# Antibody substitutions at a helix-and-loop site of a DUF1413 protein

How does an antibody grip a surface where aliphatic side chains lie among charges and exposed backbone? It must cover the nonpolar parts while offering partners to the polar groups it takes out of water. Our target, a DUF1413 domain-containing protein from Eubacteriales, poses this problem to an antibody Fv.

Target sequence: MDLLSRAIGRLETLDSNTQFILEDLFTSKEWSNLQNLNQTYSLGRSFKKVVDLNVLSVEALPDNGGTQRYKKI

Starting design: VH: QVQLVQSGAEVKKPGSSVKVSCKASGYTFSSDVISWVRQAPGQGLEWMGHILPIVDSTNYAQKFQGRVTITADKSTSTAYMELSSLRSEDTAVYYCARLDNTLSPDYGLDYWGQGTTVTVSS VL: QSVLTQPPSASGTPGQRVTISCSGSSSNIGRGGVNWYQQLPGTAPKLLIYDNNKRPRGVPDRFSGSKSGTSASLAISGLQSEDEADYYCAAYDSISYTTVFGGGIKLTVL

Computed backbone of the complex, before any changes:
């Protein structure tokens, strides 16, 4: 239901300076289910949007042409 | 079905504080940013700040830094804006508005409260 | 002084097309999407256009938006008397981490 809140809550499990991608905040089962429901793209955009608002302790790392990478601060 | 309902009008003396409430319904309150925007009589829209309720994280416009406090109560789905050290120039309509994370990659405020008139007079 | 620049007023006659402009910078309009708000007298603002050119459900297709560089435009075709309102452009500023508005433009329908 509230996938974005779930992702944000999972940030608490990461140590400072940990690099991650959105998929890392979910179990393999959870992520596979999101892929099957075609929800990963919209969730990724929503998460990035909130990171860019500077309301999370997360930095968006420079684009390398692949999946958006982040760093817990 | 999304609704933002604000507290009623307030008349305040200079130097006092005002706290306006914004009760949300029809969506998941914790994950959507709530913004506060005011409008003085005959003037334009002025962004004051916003909050992401799930982590209680705020940004404030520089003009209001030190005088504004935005909070959220997730258990009642209610956001609050408190403005202290009121002056006559703070007379305005104060709006809460939702930044919907499901809209495209922009930062649109898709639902607005009805507004709360705050009058600061001696 | 507003961060985004709009002319203070515009006018048109019923049935005509009116274009309303908005100018910003590389940290706001140049970086992200532009939103437009319509404010009828005595009412709260209403989201009219988001992400430069997209319309929320219920907004007629005679309202359209566009963006070029650090400038944005709102066009209203088939102008109607009920379109008389204030119009605000807005964007997120990625340097200040704030929402910025234009000063608003009063549209009069003659």
């Amino acid at each position: 239901m509230d996938l974005l809140s779930r992702a944000i809550g999972r940030l608490e499990t990461l140590d400072s300076n940990t690099q991650f991608i959105l998929e890392d905040l979910f179990t393999s089962k959870e992520w596979s289910n999101l892929q099957n429901l075609n929800q990963t793209y919209s969730l990724g955009r929503s998460f990035k949007k909130v990171v860019d608002l500077n309301v999370l302790s997360v930095e968006a790392l420079p684009d390398n042409g692949g999946t958006q990478r982040y760093k817990k601060i | 079905q999304v609704q933002l309902v604000q507290s009623g009008a307030e008349v305040k003396k200079p130097g006092s504080s005002v706290k306006v409430s914004c009760k949300a319904s029809g969506y998941t309150f914790s994950s959507d940013v709530i913004s506060w925007v005011r409008q003085a009589p005959g003037q334009g829209l002025e962004w004051m700040g916003h909050i992401l309720p799930i982590v209680d994280s705020t940004n404030y416009a520089q003009k209001f830094q030190g005088r504004v406090t935005i909070t959220a109560d997730k258990s009642t789905s209610t956001a609050y804006m408190e403005l202290s050290s009121l002056r006559s120039e703070d007379t305005a309509v104060y709006y809460c508005a939702r930044l919907d994370n499901t809209l495209s990659p922009d930062y649109g405020l898709d639902y607005w409260g009805q507004g709360t008139t705050v009058t600061v007079s001696s | 002084q507003s961060v985004l620049t709009q002319p203070p007023s515009a006018s048109g006659t019923p049935g005509q097309r009116v274009t309303i402009s908005c100018s910003g910078s590389s940290s706001n309009i140049g970086r992200g999407g532009v939103n437009w708000y319509q404010q009828l007298p005595g009412t709260a603002p209403k989201l009219l256009i988001y992400d430069n050119n997209k319309r929320p459900r219920g907004v007629p297709d005679r309202f359209s938006g566009s963006k070029s560089g650090t400038s944005a435009s709102l066009a209203i075709s088939g102008l109607q008397s009920e379109d008389e309102a204030d119009y605000y452009c807005a964007a997120y500023d990625s340097i200040s981490y704030t929402t910025v508005f234009g000063g608003g433009i009063k549209l009069t329908v003659l």

All structures and binding outcomes here are predictions, untested by experiment. Binder residues are marked HC (heavy chain) or LC (light chain), and unmarked residues belong to the target. Numbering runs sequentially along each chain. Each step modifies the working design, the best variant so far.

## Step 1: HC S31H and LC Y97T

With HC S31H and LC Y97T, the predicted binding verdict is worse. Beforehand, HC Ser31 hydrogen-bonds to Asp2 and LC Tyr97 rests against Asn54. The variant cannot be placed reliably, so its contacts are unknown. The starting design remains the working design.

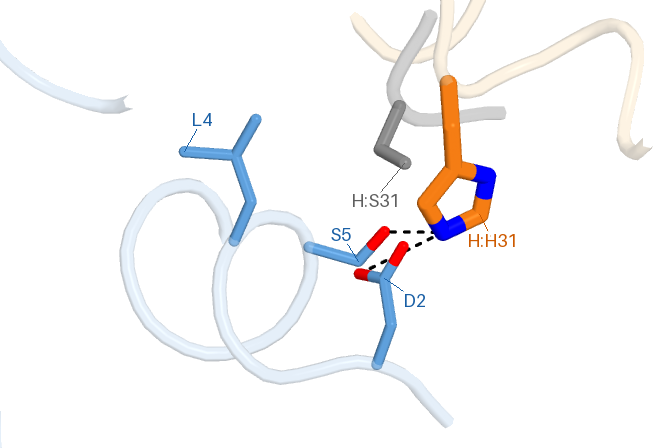
HC S31H is shown with the old side chain gray, the new one orange, and target residues Asp2, Leu4 and Ser5 blue. Throughout, dashed lines are the polar contacts of just the one model drawn; some don't hold up in repeat predictions, and the text doesn't count them.

## Step 2: HC N101F

Modelled binding of the target deteriorates after HC N101F. HC Asn101 hydrogen-bonds to Ser46 through its own backbone. Phenylalanine retains those atoms, so its bulk may instead disturb the loop, though no dependable pose confirms this. We keep asparagine.

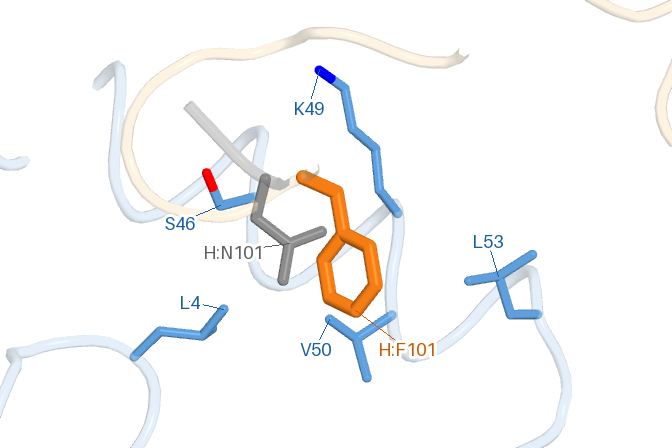
HC N101F appears with target Ser46, Lys49, Val50 and Leu53.

## Step 3: HC T28D and HC Y107G

For the HC T28D and HC Y107G variant, predicted affinity declines sharply. HC Thr28 only grazes Asp2, whereas HC Tyr107 lies against Lys49 and Leu53. The new geometry is uncertain. Removing the ring plausibly costs packing, but an acid near Asp2 could also hurt. Neither substitution is kept.

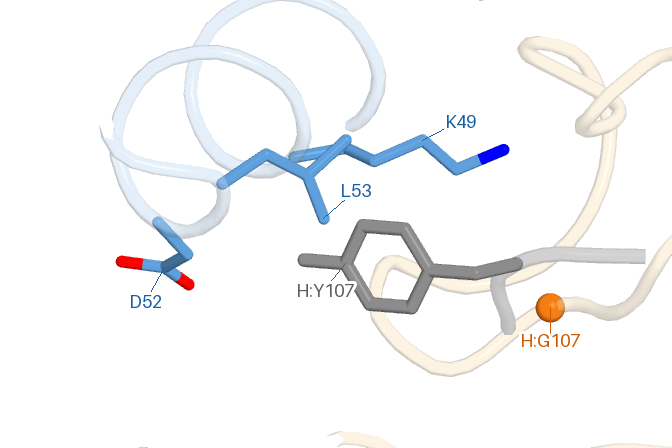
HC Y107G is drawn beside target Lys49, Asp52 and Leu53.

## Step 4: HC S30N and HC I54K

Together, HC S30N and HC I54K are predicted to hinder binding severely. HC Ser30 brushes Asp2 and Ser5, while HC Ile54 sits on helical Ser5 and Ile8. No trustworthy pose emerges, but a charged lysine probably suits nonpolar Ile8 poorly. The working design stands.

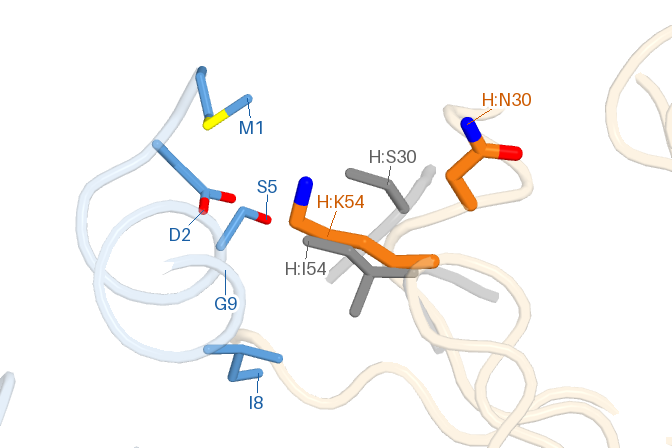
HC I54K and HC S30N are shown with target Asp2, Ser5 and Ile8.

## Step 5: HC D106L and LC Y97L

The computed verdict on HC D106L with LC Y97L is much worse binding. HC Asp106 makes a backbone hydrogen bond to Lys49, and LC Tyr97 covers Asn54. The leucines, whose placement is unresolved, remove a negative charge near lysine and a flat ring against an amide. Either loss could matter, and both substitutions are dropped.

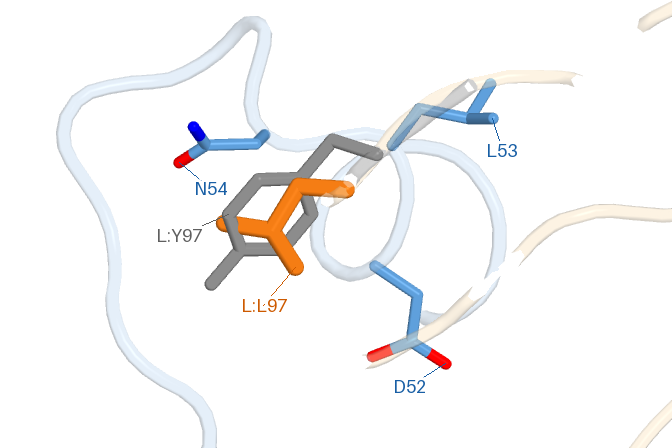
LC Y97L appears beside target Asp52, Leu53 and Asn54.

## Step 6: HC S31T and HC S104G

Predicted binding deteriorates greatly after HC S31T and HC S104G. HC Ser31 hydrogen-bonds to Asp2, and the backbone of HC Ser104 to Lys49. Threonine adds a methyl group and glycine loosens the backbone, but without a reliable pose the contacts do not explain so large a loss. Both serines stay.

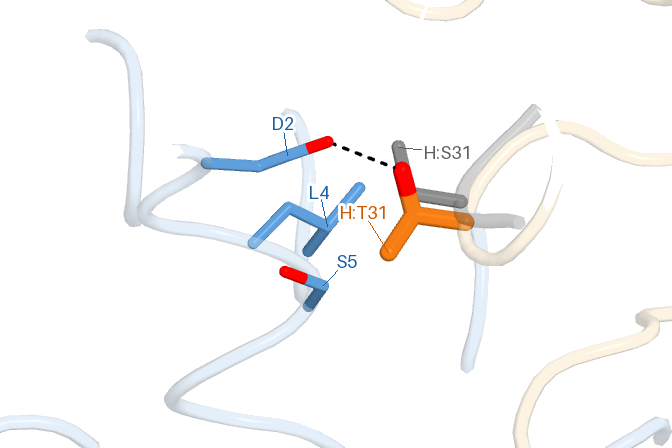
HC S31T is drawn with target Asp2, Leu4 and Ser5.

## Step 7: HC S104A and LC Y92L

For the HC S104A and LC Y92L variant, expected affinity holds steady. HC Ala104 contacts Arg45 in place of the serine's backbone bond to Lys49. LC Tyr92 packs against Asp52 and Leu53 and hydrogen-bonds to their backbone, whereas LC Leu92 keeps only the packing with Asp52. Meanwhile, HC His50 gains a hydrogen bond to the Leu53 backbone. Gains may offset losses, and the working design is unchanged.

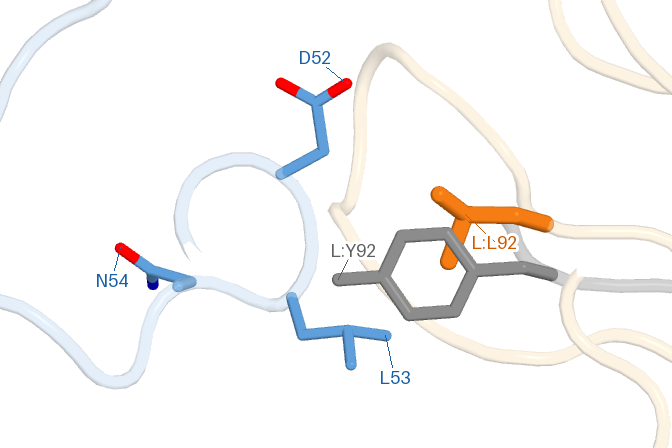
LC Y92L is shown beside target Asp52, Leu53 and Asn54.

## Step 8: HC H50Y and HC N59M

For this binder, HC H50Y with HC N59M greatly hinders modelled binding. Both original residues meet Leu53: HC His50 packs against it and HC Asn59 hydrogen-bonds to its backbone. Tyrosine may crowd this spot, and methionine's side chain cannot donate that bond, although the variant's arrangement is uncertain. We discard the pair.

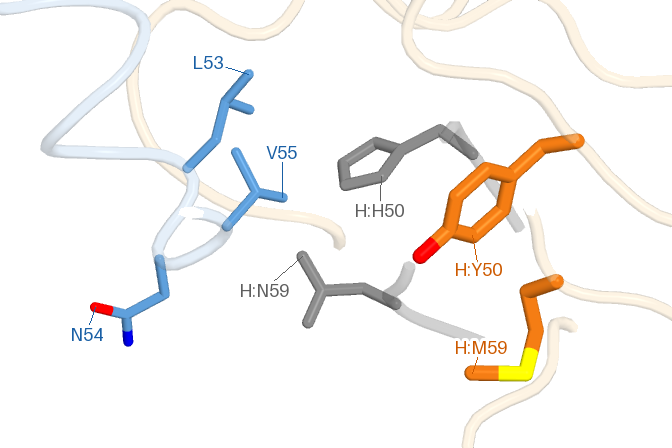
HC H50Y and HC N59M appear with target Leu53, Asn54 and Val55.

## Step 9: HC H50L and HC D106E

For HC H50L with HC D106E, the verdict is weaker predicted binding. Leucine replaces a polar ring against Leu53, while glutamate lengthens the acidic residue whose backbone bonds to Lys49. Shape may matter at either position, but there is no settled pose to inspect. Neither is carried forward.

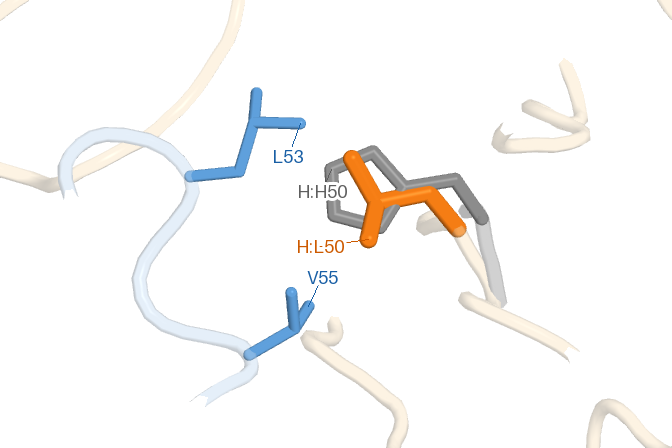
HC H50L is drawn beside target Leu53 and Val55.

## Step 10: HC S31K and HC V55I

Computed binding deteriorates steeply after HC S31K and HC V55I. In the working design, HC Ser31 bonds to Asp2 and HC Val55 touches Leu56. Lysine near an acid and isoleucine near a leucine both sound reasonable, yet the variant finds no convincing placement. Added bulk is one possible cause. Both are set aside.

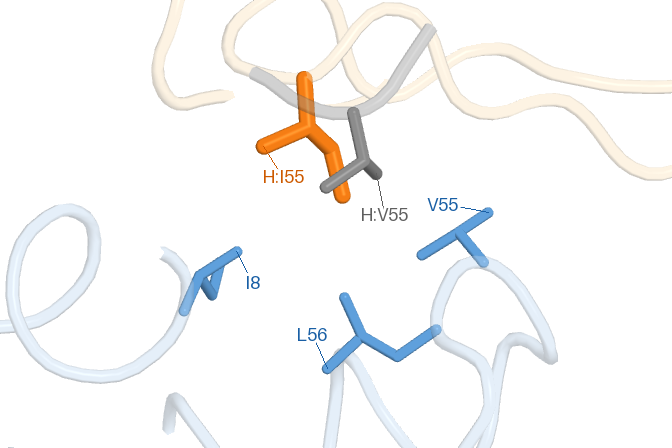
HC V55I is shown with target Ile8, Val55 and Leu56.

## Step 11: HC P105Y

For the HC P105Y variant, predicted affinity improves. HC Pro105 only skims Arg45 and Lys49, and the tyrosine makes no lasting target contact. Its neighbours change, however: HC Asp106 gains a salt bridge with Lys49, while HC Ser104 loses its backbone bond to that lysine. Removing proline's constraint may let the loop settle differently. HC P105Y enters the working design.

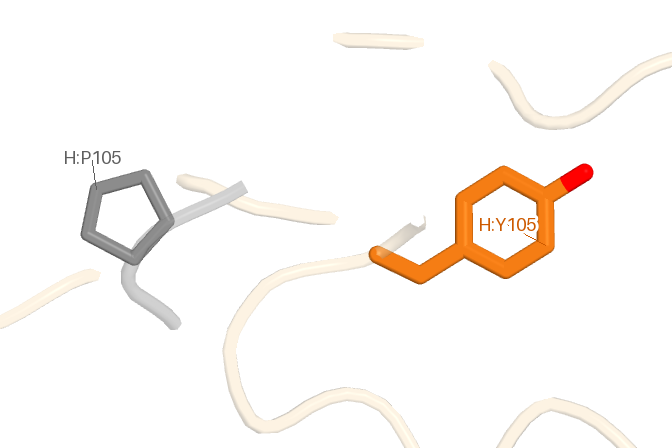
HC P105Y is shown with the old binder laid onto the new pose and no target residue near enough to draw.

## Step 12: HC S57R and HC S104G

In combination, HC S57R and HC S104G help predicted binding. HC Ser57 packs against target Val55 and bonds to its backbone. Arginine keeps the packing but hydrogen-bonds to target Ser57 instead, plausibly thanks to its reach. HC position 104 has no persistent contact before or after, although glycine could affect loop shape, so we cannot divide the credit. Both are carried forward.

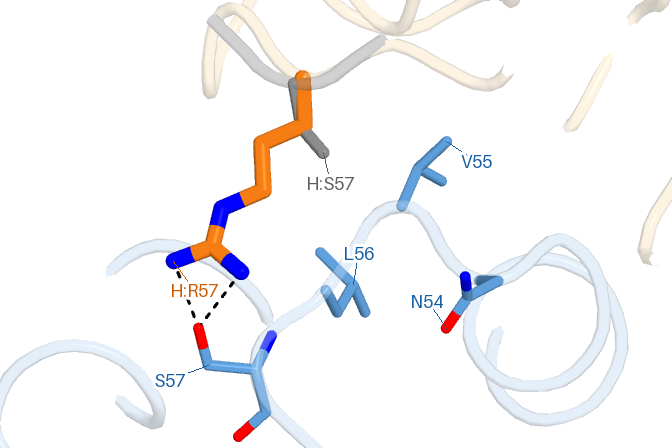
HC S57R appears with target Asn54, Val55, Leu56 and Ser57.

## Step 13: HC Y105D

The modelled binding verdict for HC Y105D is steady. Aspartate forms a salt bridge with Arg45 where tyrosine has no stable partner, but the cost of taking charges out of water may cancel the gain. That such different residues fare alike supports the idea that losing proline is what matters. Tyrosine stays.

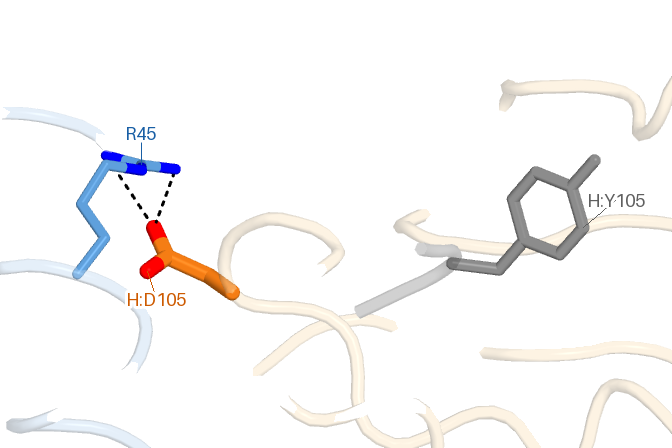
HC Y105D is drawn with target Arg45, the old binder laid onto the new pose.

## Step 14: HC L52W and HC D106L

Expected binding deteriorates severely after HC L52W and HC D106L. HC Leu52 fits against target Val55, where tryptophan may be too large. HC D106L again removes the charge from a residue whose backbone bonds to Lys49. The new contacts cannot be established, and we keep neither substitution.

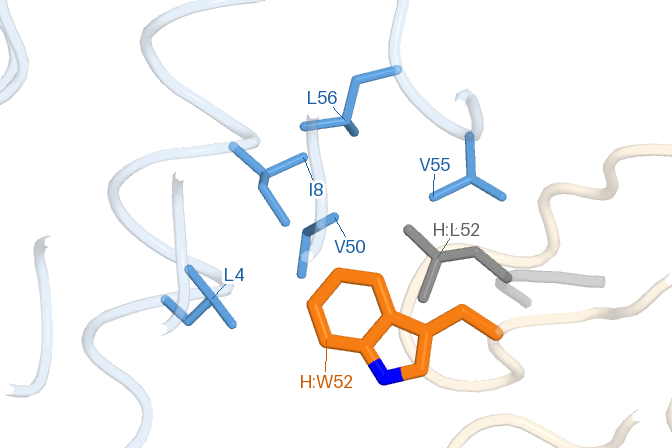
HC L52W is shown among target Leu4, Ile8, Val50, Val55 and Leu56.

## Step 15: HC Y107N and LC Y97E

For the HC Y107N and LC Y97E variant, computed affinity declines sharply. One tyrosine covers Lys49 and Leu53, and the other Asn54. Smaller polar side chains probably cannot replace those broad surfaces, though their positions are unresolved. Both tyrosines remain.

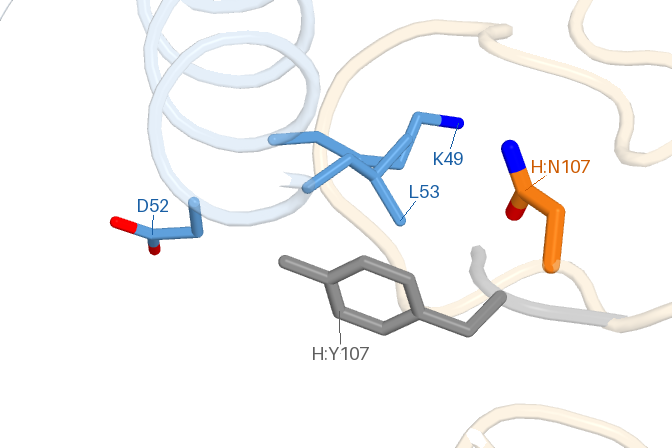
HC Y107N appears with target Lys49, Asp52 and Leu53, the variant laid onto the earlier design's pose.

## Step 16: HC S31T and HC I54L

For this binder, HC S31T with HC I54L helps modelled binding. HC Thr31 trades the serine's hydrogen bond to Asp2 for packing against Ser5. HC Leu54 meets Ser5 and Ile8 as isoleucine does, and LC Tyr92 loses its bond to the Leu53 backbone. A better fit against the helix may outweigh the lost bonds. Both join the working design.

Notice that it now contains HC S31T and HC S104G, the pair that fares so badly in step 6. Their effect appears to depend on the surrounding sequence.

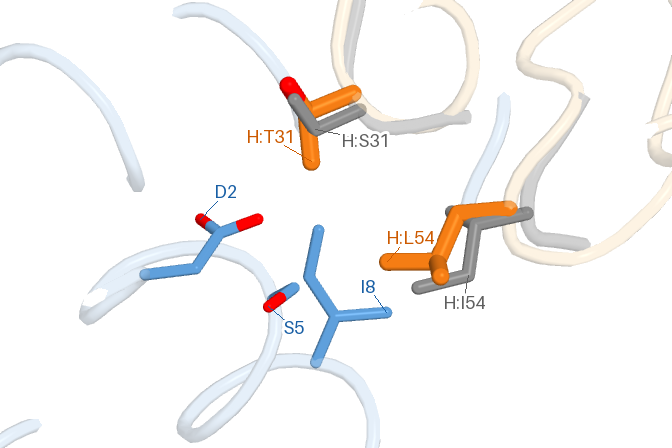
HC I54L and HC S31T are drawn with target Asp2, Ser5 and Ile8.

## Step 17: HC D100W

The verdict on HC D100W is worse predicted binding. Tryptophan preserves the aspartate's backbone hydrogen bond to Lys49, but neighbouring HC Asn101 loses both its backbone bond to Ser46 and its packing against Val50. The added bulk or lost charge may shift the loop. We retain aspartate.

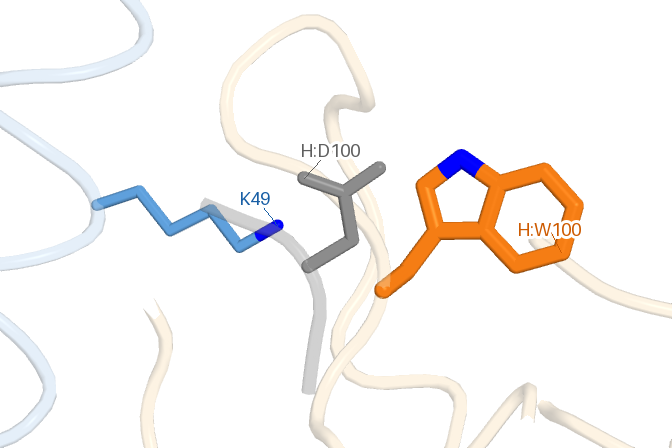
HC D100W is shown beside target Lys49.

## The resulting design

The best design overall carries HC S31T, I54L, S57R, S104G and P105Y, with the light chain unchanged. Its predicted binding is far better than the starting design's, though the modelled interface is only moderately certain.

Final sequence: VH: QVQLVQSGAEVKKPGSSVKVSCKASGYTFSTDVISWVRQAPGQGLEWMGHILPLVDRTNYAQKFQGRVTITADKSTSTAYMELSSLRSEDTAVYYCARLDNTLGYDYGLDYWGQGTTVTVSS VL: QSVLTQPPSASGTPGQRVTISCSGSSSNIGRGGVNWYQQLPGTAPKLLIYDNNKRPRGVPDRFSGSKSGTSASLAISGLQSEDEADYYCAAYDSISYTTVFGGGIKLTVL

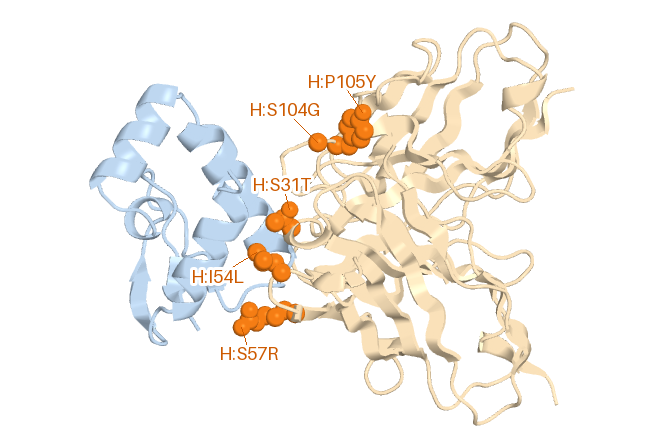
The whole complex shows the target in pale blue and the binder in pale orange, with side chains that differ from the start as orange spheres.

## What this target wants from a binder

The predictions favor covering the stretch from Lys49 to Val55 with rings and moderately sized aliphatic groups. HC Tyr107 lies on Lys49 and Leu53, and HC His50, HC Leu99 and LC Tyr92 also surround Leu53. LC Tyr97 covers Asn54, and HC Leu52 meets target Val55. Polar groups complete this patch: HC His50 and LC Tyr92 bond to target backbone, and HC Asn59 to Asn54. Leucine at LC position 92 is tolerated, at least alongside HC S104A.

At Ser5 and Ile8, they favor uncharged packing from HC Thr31 and HC Leu54. Nearby, the long, positive HC Arg57 lies across target Val55 and Leu56, bonds to target Ser57 and, in the final model, forms a salt bridge with Glu12.

In the third heavy-chain binding loop, backbone shape seems central. HC Asp100, HC Asn101 and HC Asp106 all bond through their backbones to Lys49 or Ser46, and the predictions favor keeping these short polar residues, with tyrosine or aspartate over proline at HC position 105.

They disfavor large aromatics at HC positions 100 and 101. Paired substitutions, which are weaker evidence about any one position, also argue against lysine at HC 31 or 54, tryptophan at HC 52, and replacing HC His50, HC Asp106, HC Tyr107 or LC Tyr97.